Student: A methionine sits in the middle of this site, with binder side chains gathered around it. The target is the cellobiose-specific IIA component of a Loigolactobacillus PTS system: MVEHNANQVMAIMVNSTQAHRLLAAAIQAAKRTEFKAAQQKITAADQALAKARQAQTALLTKEAQGHPVHLTLLLIHAQDHLMSTTAYCETTKEIVALYQKLTLVTSEKKG

The starting design is a 66-residue minibinder: ESEIAKLVKQLITTLEDMGKPEFIPIISKLKEVVEEFENVPPGDKEGYDKIVKKLERVLMELAALQ

Structure prediction before any mutation:
């Protein structure tokens, strides 16, 4: 039981952390007007979040099948990290779009 | 190699890329965990469980920094 939960908790933690790093890097790329790079990082972050959700689903499935899932503060933290990073991903997409629009406005000026 | 060891290596890379100095002791401990997973004999469940408990303690230290 401990080994099964450790794998899934670890998968949630690792993939959420990787997604968070990629999203921060996407915003920095957008600030430098590197929008292709920013989108590639968002896409990679979405893929990491999908892996974290697969691990979350595995835990939910075990509990639905009547197999107890051991709740720890680490598991609760992992879930919180996944949800906050998911919201950050959606916000990052909007931030990158704003930087693209800002670049278009400034490029309409002679200069 | 175990799936959990692959995940620990991914975490090490991610934390190194973030570049925060408070992560340096965490990264060092995670590298020890990787070496321990790579060296645990196949079928040594007691040894494996000790490494998992060490990993959980390191992850709790990381969580406290967040």
């Amino acid at each position: 039981m401990v080994e099964h939960n450790a794998n899934q908790v670890m998968a949630i933690m690792v993939n959420s952390t990787q997604a968070h790093r990629l999203l921060a890097a996407a915003i920095q790329a957008a600030k430098r007007t590197e929008f292709k790079a920013a989108q590639q990082k968002i896409t990679a972050a979405d893929q990491a979040l999908a892996k974290a959700r697969q691990a979350q689903t595995a835990l939910l499935t075990k509990e639905a099948q009547g197999h107890p899932v051991h709740l720890t503060l680490l598991l609760i933290h992992a879930q919180d990290h996944l949800m906050s990073t998911t919201a950050y991903c959606e916000t990052t997409k909007e931030i990158v779009a704003l930087y693209q629009k800002l670049t278009l406005v400034t490029s309409e000026k002679k200069g | 190699e175990s799936e959990i060891a692959k995940l620990v290596k991914q975490l090490i890379t991610t934390l190194e890329d973030m570049g925060k100095p408070e992560f340096i002791p965490i990264i060092s401990k995670l590298k020890e965990v990787v070496e321990e997973f790579e060296n645990v004999p196949p079928g040594d469940k007691e040894g494996y469980d000790k490494i998992v408990k060490k990993l959980e303690r390191v992850l709790m230290e990381l969580a406290a920094l967040q």

Tutor: That is target M10, met by binder helices 1 and 3. Every structure and outcome here is a computed prediction, untested by experiment.

Student: Round 1 is I4V+A63E. Binder I4 touches target A6, and A63 touches target H77. Would it strengthen the grip?

Tutor: No, the predicted grip is far weaker. No reliable pose emerges, and the two mutations' effects cannot be separated.

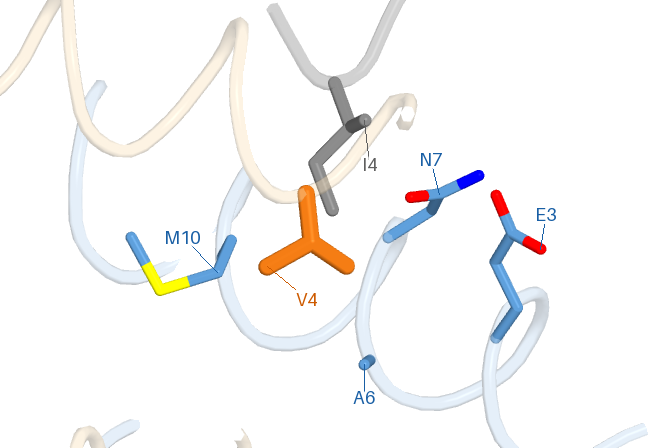
I4V near target E3, A6, N7 and M10, with the old side chain gray, the new orange and target residues blue. Only one of the repeated predictions is pictured each time, with dashes for its possible hydrogen bonds; some don't hold up in repeat predictions, and the text doesn't count them.

Student: Round 2 is L11E+K45G. L11 lies against target M10 and T17, while K45 has no lasting contact. Does the binder stick better?

Tutor: No, modelled binding is worse, with no settled pose. Burying a charge may be costly, and glycine may loosen helix 3.

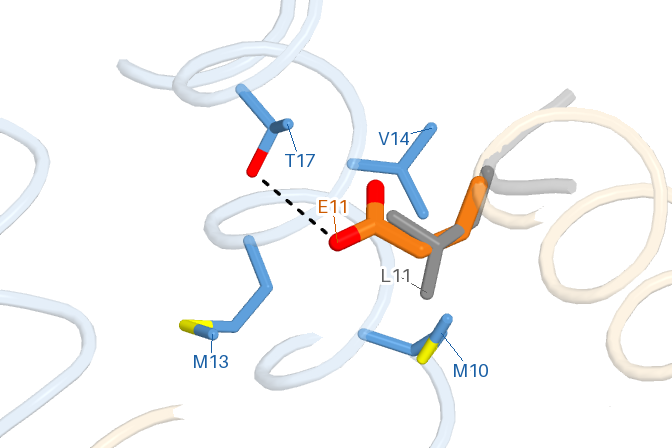
L11E beside target M10, M13, V14 and T17.

Student: Round 3 is A63S alone, opposite target H77. What is its impact?

Tutor: Strongly negative, the prediction says. The binder finds no dependable placement, suggesting that even a small polar group suits this spot poorly.

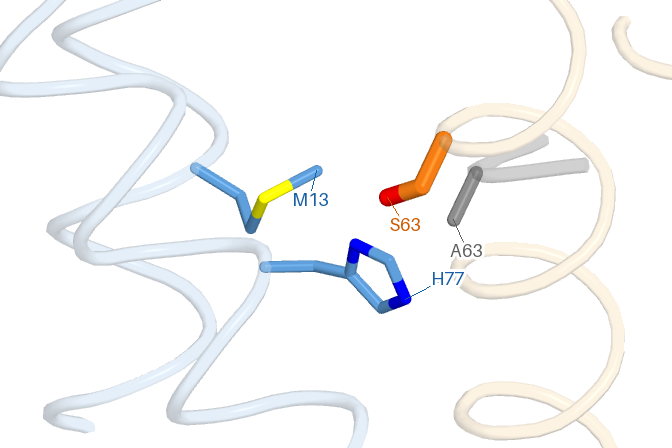
A63S with target M13 and H77.

Student: Round 4 is V8I+L59S. Both old residues touch target M10, and L59 also meets target L74. How does affinity compare?

Tutor: Predicted affinity is comparable, so the starting design stays. I8 grazes target M10, and S59 keeps only target L74. Leucine seems dispensable at 59.

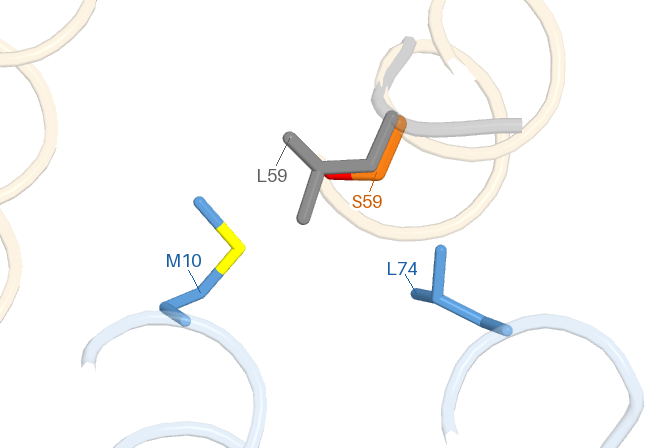
L59S with target M10 and L74.

Student: Round 5 is F23Y, in helix 2, without a steady target contact. Better binder or worse?

Tutor: Better, as computed, making it the best design so far. Y23 also lacks a steady contact, but L59 now reaches target M13 and Q66 hydrogen-bonds to target T17. The effect is presumably indirect.

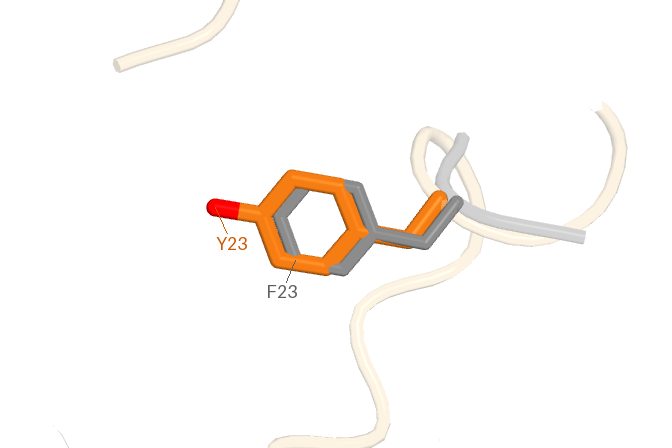
F23Y, with no target residue near enough to draw.

Student: Round 6 adds V8F+T14E to that design. V8 touches target M10, and T14 nestles against target T17, Q18 and R21. Is the grip stronger?

Tutor: No, it is predicted to be much weaker, and the pose is uncertain. Either larger side chain could crowd the interface.

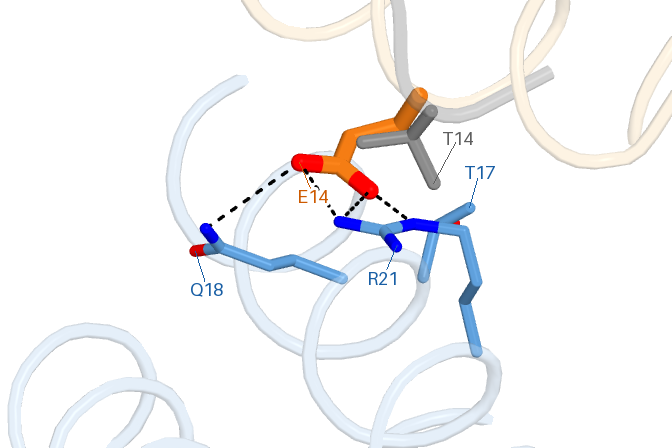
T14E facing target T17, Q18 and R21.

Student: Round 7 is T14S+E56R+L62I. T14 has those same partners, E56 rests on target L74, and L62 brushes target M13. Does binding improve?

Tutor: No, computed binding is far worse, with no trustworthy pose. Losing threonine's methyl, reversing a charge or putting a beta-branched residue in helix 3 could each contribute.

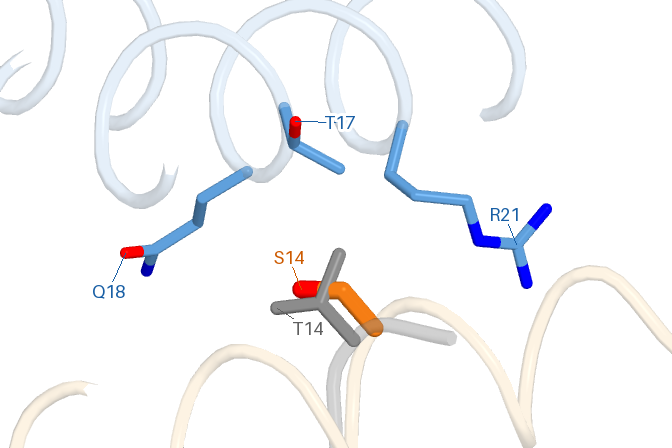
T14S beside target T17, Q18 and R21.

Student: Round 8 is M18V+L59K. M18 leans on target R21, and L59 on target M10, M13 and L74. What is the effect?

Tutor: Very negative in the prediction, leaving the placement unresolved. Lysine probably suits that nonpolar patch badly, and valine may fall short of target R21.

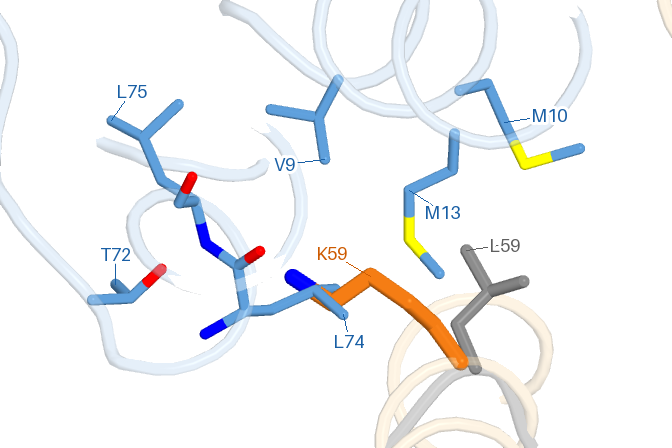
L59K, laid onto the earlier design's pose, near target residues including M10, M13 and L74.

Student: Round 9 is E3Q+V8M. Binder E3 skims target N7, and V8 meets target M10. Where does affinity land?

Tutor: Expected affinity is roughly unchanged, so neither is kept. Q3 and M8 make the same contacts as their predecessors, which may be why.

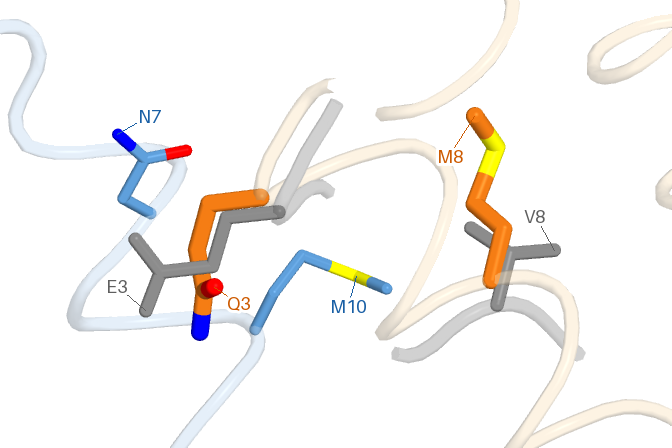
V8M and E3Q with target N7 and M10.

Student: Round 10 is L7D, replacing a leucine against target M10, A11 and V14. Is that better or worse?

Tutor: Neither; modelled binding stays comparable, and leucine remains. D7 keeps target M10 and V14 but loses A11, while binder Q10 gains contact with target V14. That may compensate, though the contacts don't really explain why a charge is tolerated.

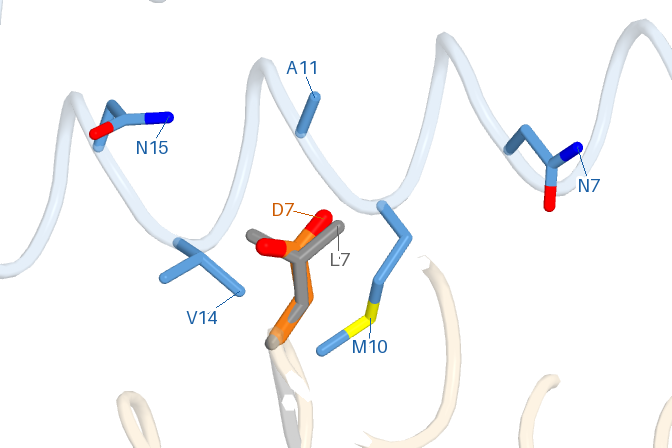
L7D among target N7, M10, A11, V14 and N15.

Student: Round 11 is D17Q, where D17 lies against target R21. Would it tighten the grip?

Tutor: No, predicted binding stays about level, so D17 is retained. Q17 rests on target R21 and hydrogen-bonds to it, so a neutral polar partner apparently serves too.

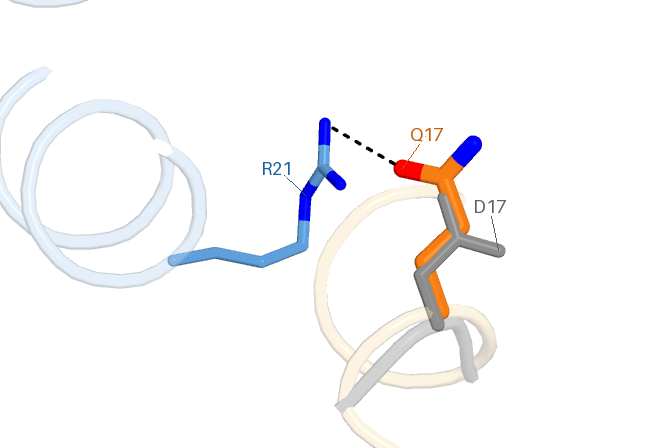
D17Q beside target R21.

Student: Round 12 is I4M+L59A. I4 touches target A6 and N7, and L59 touches target M10, M13 and L74. Does it stick better?

Tutor: Yes, computed binding improves, and this becomes the best design so far. M4 additionally reaches target M10, and A59 keeps leucine's partners. Binder M60 gains target L73, and L62 settles onto target M13. Methionine's reach may help, or alanine may let helix 3 sit closer; neither is tested alone.

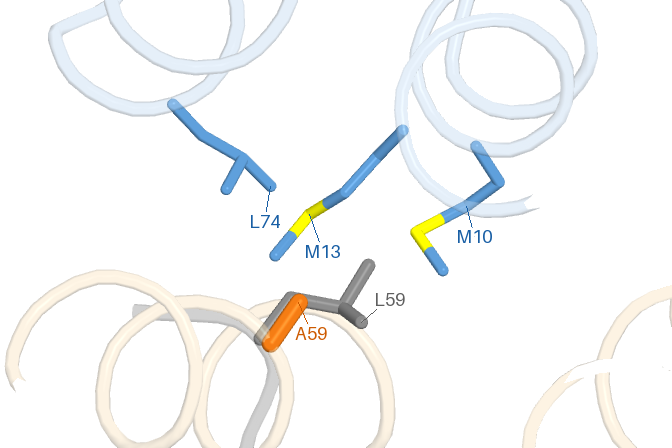
L59A with target M10, M13 and L74.

Student: Round 13 puts L62G into that design, removing the side chain on target M13. How would you describe the impact?

Tutor: Sharply negative, by prediction. G62 makes no stable contact, A59 loses target M10 and M13, and L11 loses target V14. Lost packing or a more flexible helix probably unsettles the wider interface.

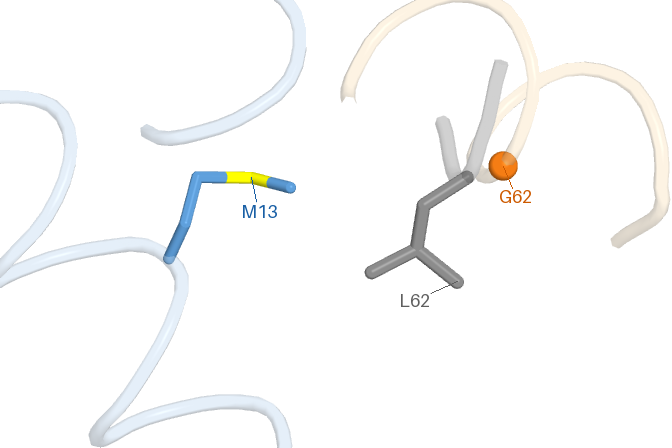
L62G next to target M13.

Student: Round 14 is D49N+L55A+M60L. D49 has no steady contact, L55 touches target M10, and M60 touches target L73 and L74. How does affinity compare?

Tutor: Predicted affinity is higher, and all three mutations carry forward. N49 remains unengaged, A55 only grazes target M10, and L60 keeps methionine's partners. Binder E3 now lies against target N7 and hydrogen-bonds to it, while A59 loses target M13. The binder may seat differently, but no single mutation can take credit.

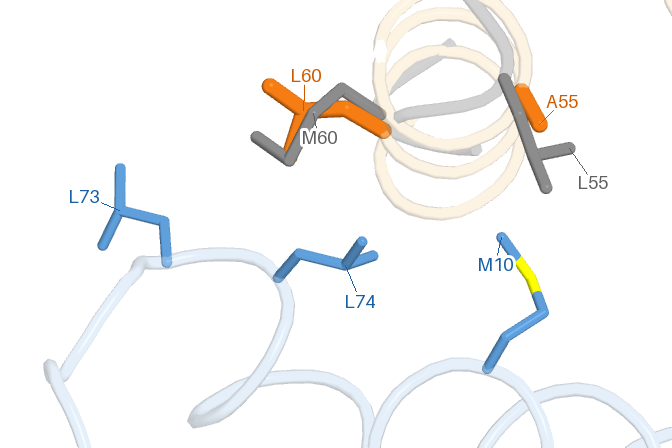
M60L and L55A with target M10, L73 and L74.

Student: Round 15 is A55K, replacing that alanine at the edge of target M10. A better binder or a worse one?

Tutor: Worse, as modelled. K55 presses on target M10, but A59 loses that contact, E56 loses target L74, and Q10 loses its hydrogen bond to target Q18. The long, charged side chain may displace its neighbours.

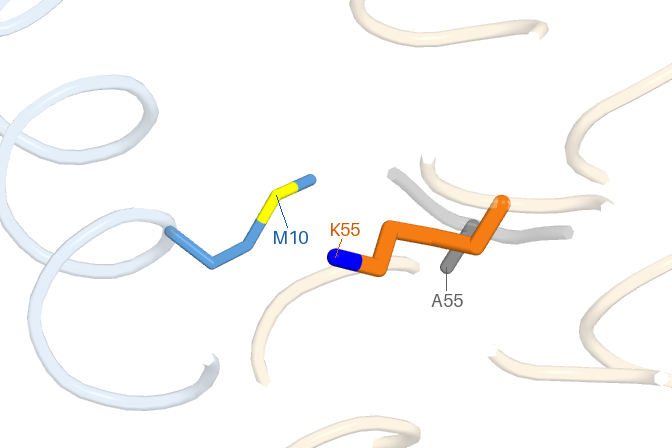
A55K beside target M10.

Student: Round 16 is L7Y+Q10S+D17R. L7 covers target M10, A11 and V14. Q10 touches target V14 and hydrogen-bonds to target N15 and Q18, while D17 forms a salt bridge with target R21. Would the grip strengthen?

Tutor: No, the predicted grip weakens greatly. Y7 trades target V14 for N7, S10 loses the hydrogen bonds, and R17 puts positive charge beside target R21. Binder E3 also stops resting on target N7. Repulsion and lost hydrogen bonds are plausible causes.

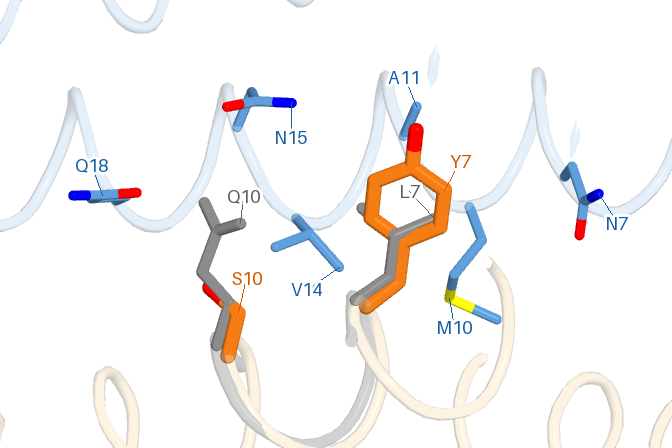
L7Y and Q10S near target N7, M10, A11, V14, N15 and Q18.

Student: Which design is best overall?

Tutor: The round 14 design, carrying I4M+F23Y+D49N+L55A+L59A+M60L, is predicted to bind far better than the start: ESEMAKLVKQLITTLEDMGKPEYIPIISKLKEVVEEFENVPPGDKEGYNKIVKKAERVALELAALQ

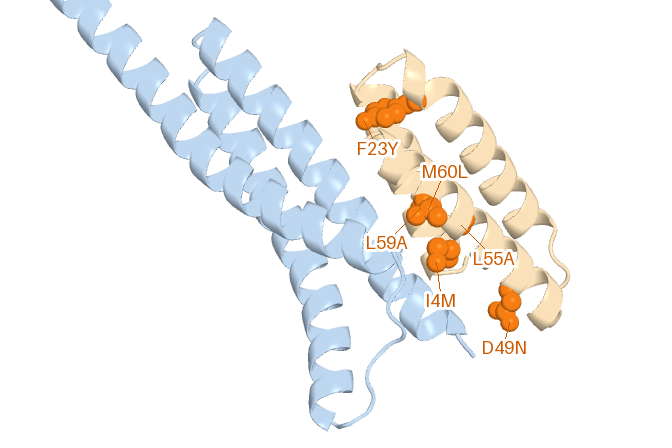
The final complex, target pale blue and binder pale orange, with side chains that differ from the start as orange spheres.

Student: What does this target want from a binder?

Tutor: The predictions favor nonpolar packing bordered by polar contacts. On helix 1, M4, L7 and L11 cover the patch around target M10 and V14, although position 7 tolerates aspartate. Q10 reaches target N15 and Q18 with hydrogen bonds. T14, M18 and an aspartate or glutamine at 17 meet target R21.

On helix 3, they favor alanines at 55 and 59 near target M10, L60 against target L73 and L74, L62 against target M13, and A63 against target H77. Beyond it, Q66 hydrogen-bonds to target T17, H77 and H81. Away from the interface, tyrosine is preferred to phenylalanine at 23.

They argue against glycine at binder position 62, serine at 63 and lysine at 55. Glutamate at 11, lysine at 59, arginine at 17 and replacements for Q10 or T14 also look risky, though each appears only alongside other mutations.